Designing a minibinder for the flagellar protein FliJ

The target was the flagellar FliJ protein from Comamonadaceae.

Target sequence: MADPRGFNDTLAPVRQRAQWQLDEALAKLAGLCTQLGAARHTLTALEQRAREQAAHAGNAWRTRVDPSLQTRALHFLARVHSEQAAARLRIAELEQHESAARAESVKRQARLESLQRHRDEALGHFIQEQQRKDSVRADDDWLTRNPVTPRRSPP

Starting binder sequence: SISERKKSLFEFIEEIKRFVERTIDDEEDVEKLLELLDEIAEEVERTEDEEKLIEIFDFLFTLVIYLVDGMSVPEIVKKARKRLEEIEE

Modelled complex:
């Protein structure tokens, strides 16, 4: 493995900042996904409560007609409808925010990967240049020890 | 009694009509639902079978659940007419 001693990674601060920005974007996305899951769970729970109330009213009506019970059950279902409408609006808002956060995460990931590629290319060039300098130094040492040796051009 | 159940069902149908008028924006959809509810009321009037009245009551709550859950009105009407045919048999 090539020895990178002496490599000057001038963009390391920029790459570190890009990493922090990606981490922040991923944390925001994760938070939005959690909120969206909770909001969807709330909507599902409301739907189940509505079914349970309808079943309860149906069972009670089967044994005895009670007009006040059916009116209360319908008022409850009307309230559930209002709560479901609010939950659907919140889900739509969160879905919009999640979509934007996901796009930002992709953008930040691509930026970080570009900076990592640039560093890898710069490191590769540095290692190649060090190998060239070592070869020239070895040739100079050989020429100094053998002064009668004809001059050589490096490749 | 059958008479008490019919009275309760007619009152419930009227309450559902008011719910529909408050919650559905599309006037054509409201008309379709009100027409459906009138058809159900006609079946209630014709029926002298207590068990069929109970089935109609349960189905009316199912319709309200469909509305609350946001099912499309064409789908609600389709399901409702199929269910009414089953009850009449």
């Amino acid at each position: 493995m090539a020895d990178p001693r002496g490599f000057n990674d001038t963009l390391a601060p920029v790459r570190q900042r890009a990493q922090w920005q990606l981490d922040e974007a991923l944390a925001k996305l994760a938070g939005l996904c959690t909120q969206l899951g909770a909001a969807r769970h709330t909507l599902t729970a409301l739907e189940q409560r509505a079914r349970e109330q309808a079943a309860h009213a149906g069972n009670a009506w089967r044994t005895r007609v009670d007009p006040s019970l059916q009116t209360r059950a319908l008022h409850f279902l009307a309230r559930v409808h209002s709560e479901q409408a609010a939950a659907r609006l919140r889900i739509a808002e969160l879905e919009q925010h999640e979509s934007a956060a996901r796009a930002e995460s992709v953008k930040r990931q691509a930026r970080l990967e570009s900076l990592q590629r640039h560093r890898d290319e710069a490191l590769g060039h540095f290692i190649q240049e060090q190998q060239r300098k070592d070869s020239v130094r070895a040739d100079d040492d050989w020429l100094t020890r053998n002064p009668v040796t004809p001059r050589r051009s490096p490749p | 009694s059958i008479s008490e159940r019919k009275k309760s069902l007619f009152e419930f149908i009227e309450e559902i009509k008011r719910f529909v008028e408050r919650t559905i924006d599309d006037e054509e959809d409201v008309e379709k639902l009100l027409e459906l509810l009138d058809e159900i009321a006609e079946e209630v009037e014709r029926t002298e079978d207590e068990e069929k009245l109970i089935e109609i009551f349960d189905f009316l709550f199912t319709l309200v659940i469909y509305l609350v859950d946001g099912m499309s009105v064409p789908e609600i009407v389709k399901k409702a007419r199929k269910r009414l045919e089953e009850i009449e048999e």

All structures and binding outcomes here were computed by a structure prediction model, and none was measured.

Round 1 made E4→L in the binder's first helix and I54→Y in its third. Predicted affinity stayed about level. L4 settled against target V65, which the glutamate had only grazed, while Y54 lay on target W61 and R62 just as the isoleucine had. The added nonpolar surface brought no evident benefit, and neither change was kept.

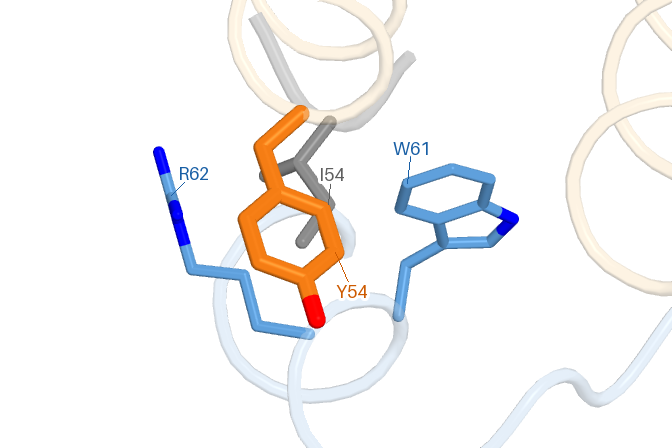
I54→Y beside target W61 and R62, with the old side chain in gray, the new one in orange and target residues in blue. Here and below, any dashes link polar atoms that lie close in one sampled model; only those that persist from model to model count as bonds in the text.

Round 2 tried I16→K in the first helix and D69→E in the third. According to the structural model, the pair greatly decreased binding. I16 had lightly touched target L74, and D69 had formed a salt bridge with target R51 near the like charge of target E47. The variant could not be placed reliably. A charged lysine may suit the leucine poorly, but either change could have been responsible, and both were dropped.

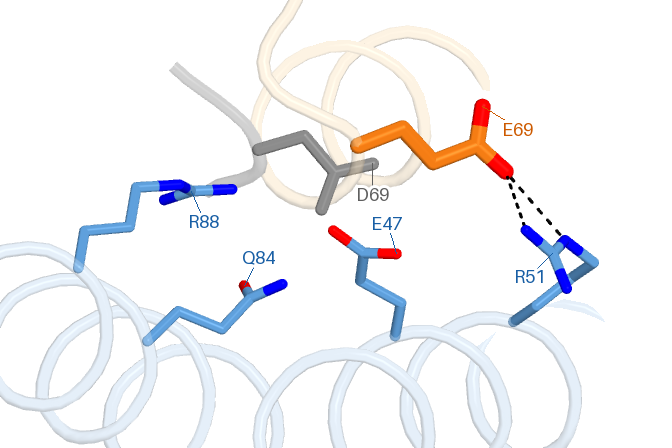
D69→E with target E47, R51, Q84 and R88.

Round 3 made S8→A and E11→Q, both in the first helix. The variant was predicted to bind the target better. A8 gave up the serine's side-chain hydrogen bonds to target W61 and Q70 but kept the backbone bond to Q70. Q11 brushed target T71 as well as P67, and binder F12 gained contact with target Q70. Alanine favors helices and may have let this one sit more snugly, though the credit could not be divided. Both changes entered the best design so far.

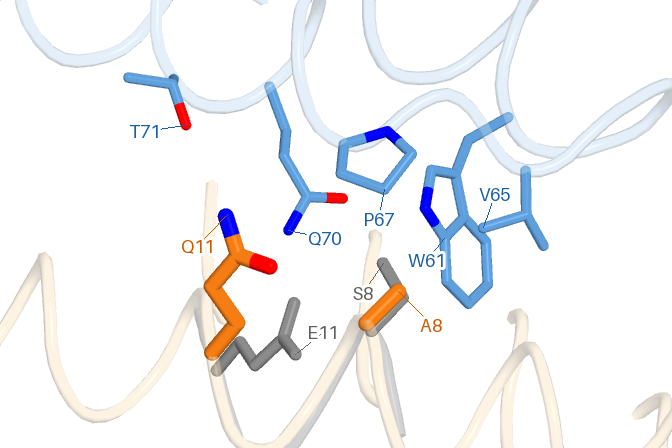
S8→A and E11→Q with target W61, V65, P67, Q70 and T71.

Round 4 tried E4→M and A8→Y. Predicted affinity went down. M4 found no lasting partner, whereas Y8 leaned on target V65 and P67 and retained the backbone bond to target Q70. The contacts do not explain the decline, though a large ring may fit awkwardly here. Neither change was kept.

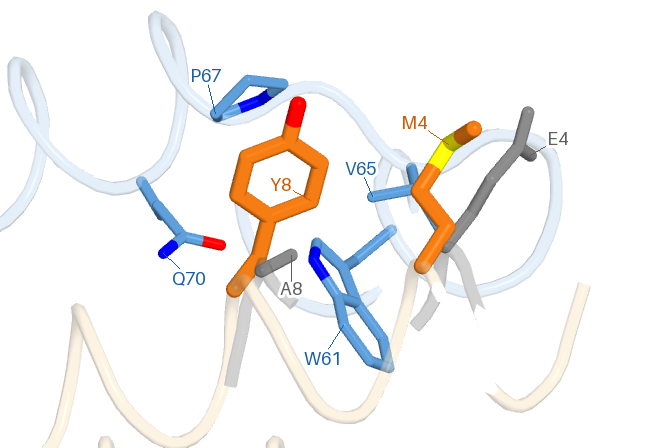
A8→Y and E4→M with target W61, V65, P67 and Q70.

Round 5 tested D69→S alone. In the model, this left binding essentially unaffected. The serine only skimmed target R88, losing both the attraction to target R51 and the repulsion from target E47. Those losses may have roughly cancelled, and D69 stayed.

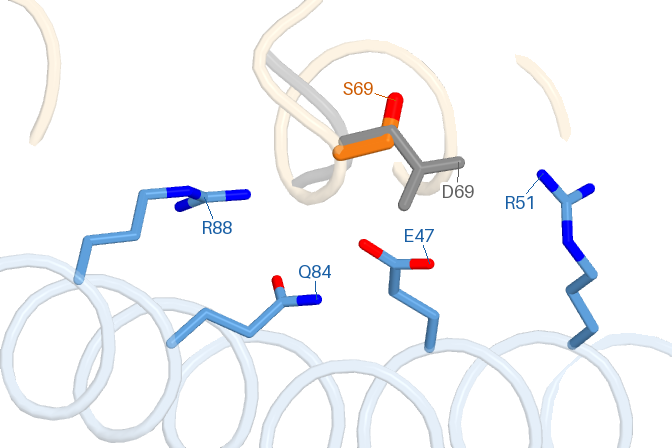
D69→S with target E47, R51, Q84 and R88.

Round 6 paired F12→R with F61→L in the third helix. The variant was predicted to bind far worse. F12 had rested on target Q70 and L74, and F61 had covered a nonpolar patch of target A54, A57, A73 and L77. No dependable arrangement emerged for the variant. Placing a charge against leucine, or shrinking the side chain over those alanines, could each have been costly. Both changes were discarded.

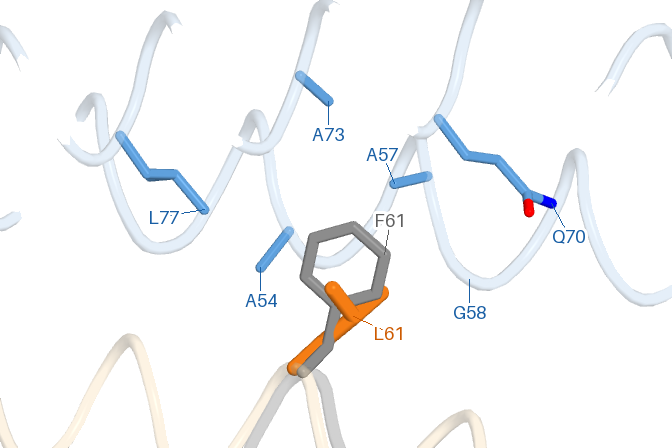
F61→L with target A54, A57, G58, Q70, A73 and L77.

Round 7 combined R5→E in the first helix with F57→M in the third. Computed affinity fell steeply. R5 had donated hydrogen bonds to the backbone of target W61 and R62 while lying against target W61 and V65, and F57 had covered target G58, W61 and Q70. Glutamate cannot donate those bonds, and methionine lacks a flat ring, but the new complex was too uncertain to show which mattered. Neither was retained.

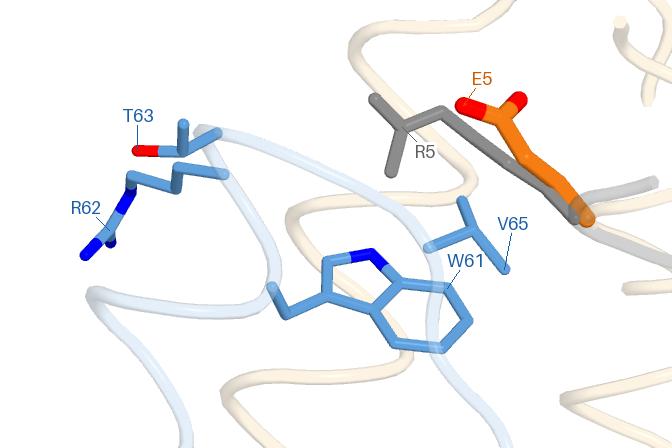
R5→E with target W61, R62, T63 and V65.

Round 8 made T23→L in the first helix and I65→V in the third. According to the model, these changes increased binding. L23 stayed on target H81, while the shorter V65 kept target A50 and R51 but released A54 and L77. Binder V68 gained contact with target V80 and a backbone hydrogen bond to target H81, binder D69 bonded to target Q84, and binder F19 left target H81. This suggests that the region settled into a better fit, though neither change was tested alone. Both joined the best design so far.

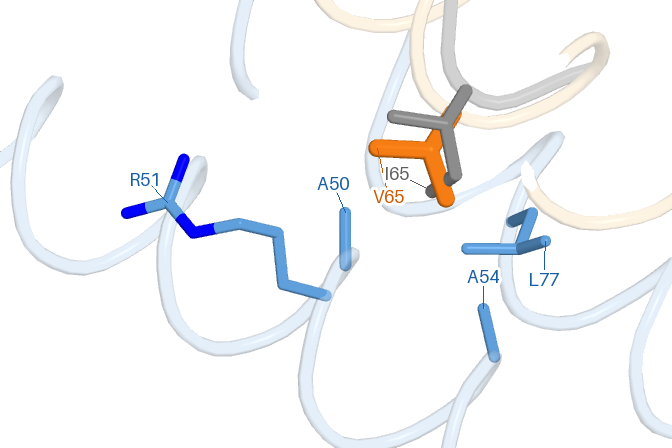
I65→V with target A50, R51, A54 and L77.

Round 9 tested R5→L. This variant was expected to bind far worse, and the model could not dock it with confidence. Leucine offers nonpolar surface but cannot replace the arginine's hydrogen bonds to the backbone of target W61 and R62. As with glutamate, the result suggests that those bonds help anchor the binder. R5 stayed.

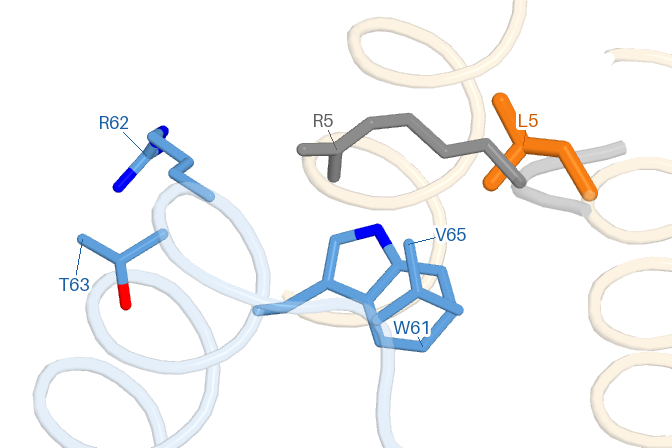
R5→L with target W61, R62, T63 and V65.

Round 10 tried I54→L and F57→S. Modelled affinity was roughly flat. L54 still met target W61 and R62, but S57 reached only W61. Binder F61 shifted toward target G58 and away from A73 and L77, and binder A8 lost its backbone bond to target Q70. The contacts do not show why these losses cost so little. The best design so far stood.

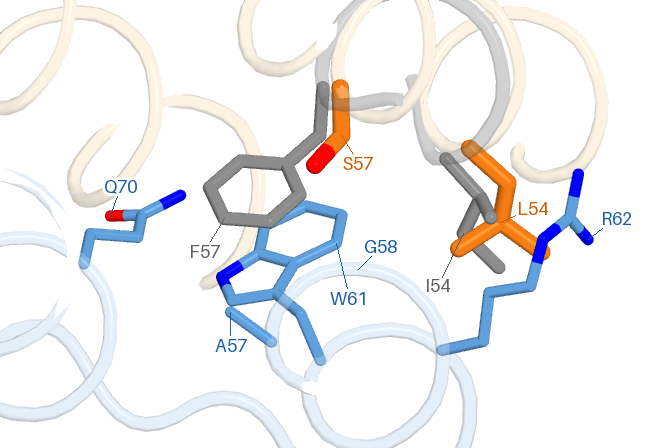
F57→S and I54→L with target A57, G58, W61, R62 and Q70.

Round 11 made F12→Y and F57→Y. The model indicated that the pair decreased binding. Y12 remained on target Q70 and L74, and Y57 on target G58, W61 and Q70, while binder D69 lost its salt bridge to target R51. Neither new hydroxyl found a hydrogen bond on the target, so partly burying them may have carried a cost. Both changes were dropped.

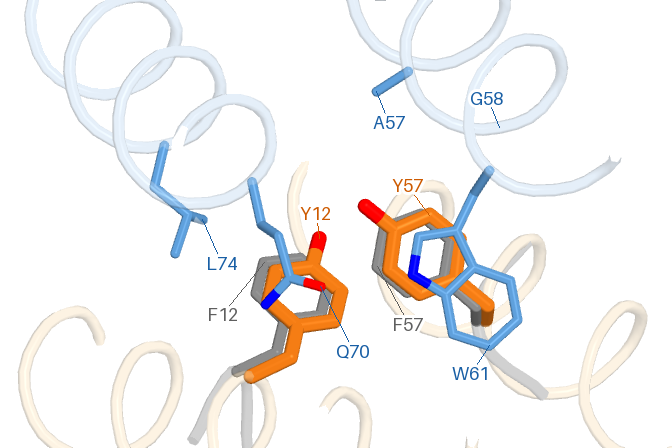
F57→Y and F12→Y with target A57, G58, W61, Q70 and L74.

Round 12 paired R5→L with F57→W. The variant was predicted to bind much worse, with no trustworthy placement on the target. Because R5→L had done the same alone, probably by removing the bonds to the target backbone, this revealed little about the tryptophan. Neither change was kept.

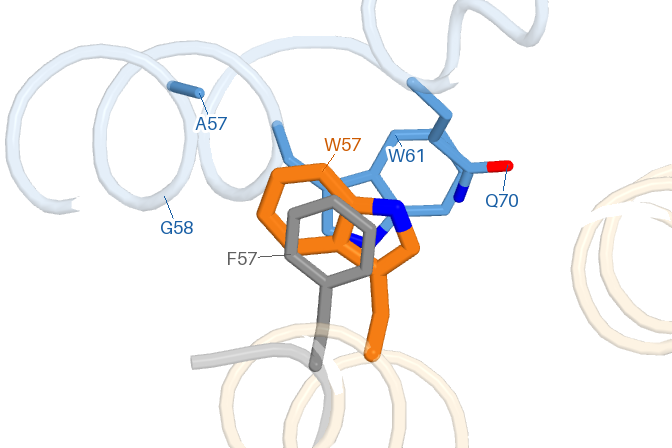
F57→W with target A57, G58, W61 and Q70.

Round 13 paired F12→L with F57→W. Predicted affinity dropped. W57 kept the phenylalanine's partners, reached target A57 and formed a hydrogen bond to target Q70. Meanwhile L12 lost target L74 and only grazed Q70, and binder F61 traded target A57 for Q70. The bulky indole may have displaced its neighbors, and the pair was set aside.

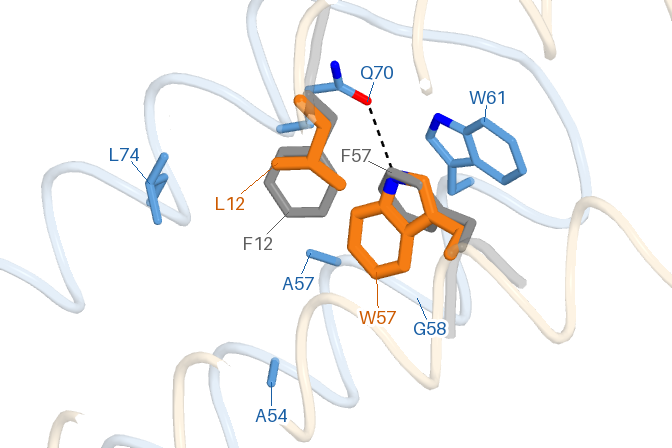
F57→W and F12→L with target A54, A57, G58, W61, Q70 and L74.

Round 14 tried A8→M and F19→P. By the model's estimate, these changes sharply reduced binding. A8 had sat against target W61, and F19 against target L74, L77 and A78, but the variant's position was unresolved. Proline removes the aromatic ring and probably disrupted the first helix, although crowding by methionine could also have contributed. Both were discarded.

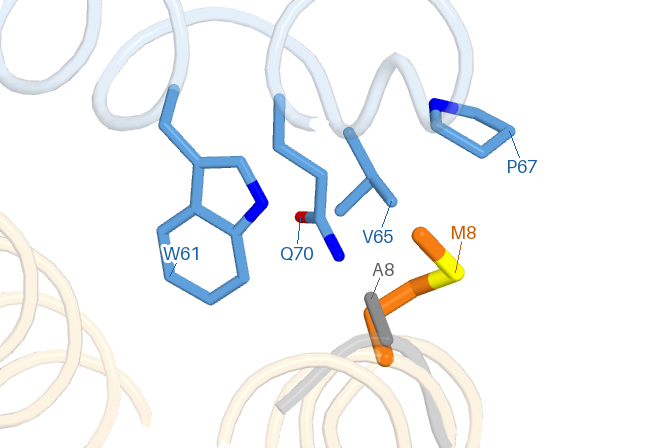
A8→M with target W61, V65, P67 and Q70.

Round 15 tested F12→L alone. The variant was predicted to bind the target better. L12 let go of target Q70 but held L74, which binder E15 and I16 now also pressed against. Binder F57 reached target A57, while binder D69 lost its salt bridge to target R51. The smaller leucine probably let its neighbors close around the target helix, and its success pointed to the tryptophan as the liability in round 13. The change was kept.

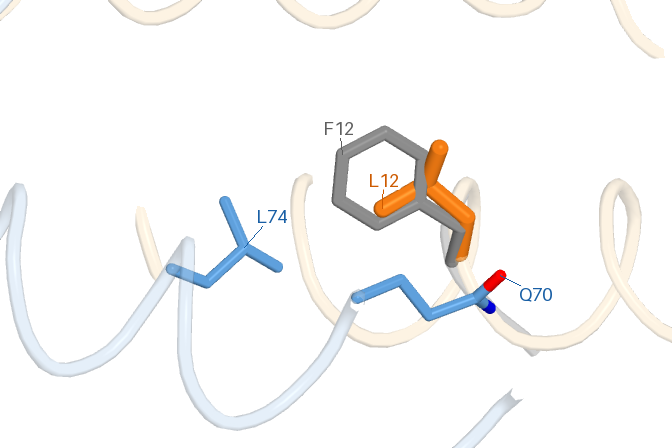
F12→L with target Q70 and L74.

The best design overall carried S8→A, E11→Q, F12→L, T23→L and I65→V. Its interface was modelled with confidence, and it was predicted to bind far better than the start.

Final binder sequence: SISERKKALFQLIEEIKRFVERLIDDEEDVEKLLELLDEIAEEVERTEDEEKLIEIFDFLFTLVVYLVDGMSVPEIVKKARKRLEEIEE

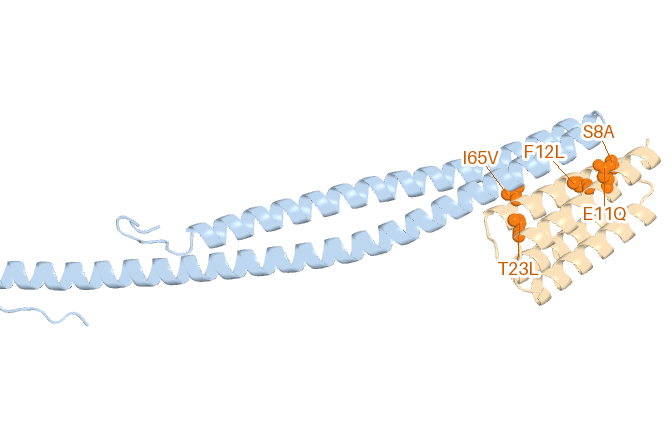
The whole final complex, with the target in pale blue, the binder in pale orange and side chains that differ from the start as orange spheres.

For this target, the predictions favored arginine at binder position 5, where it can lie against target W61 and donate hydrogen bonds to the nearby backbone. They also favored a nonpolar face over the target's alanines, L74 and L77, supplied by binder L12, I16, F19, F61, V64 and V68. Leucine beat phenylalanine at position 12, while support for the rest came from contacts or paired changes. Alanine at 8 with glutamine at 11, and leucine at 23 with valine at 65, were favored as pairs.

Binder position 54 accepted other bulky side chains, and the salt bridge from position 69 appeared dispensable. Position 57 did well with phenylalanine and tolerated serine alongside I54→L, but tryptophan was disfavored alongside L12. The predictions argued most directly against replacing binder R5. Less certainly, since the changes came in pairs, they discouraged positive charges near target L74, large side chains at binder position 8, tyrosines at 12 and 57, and proline within the first helix.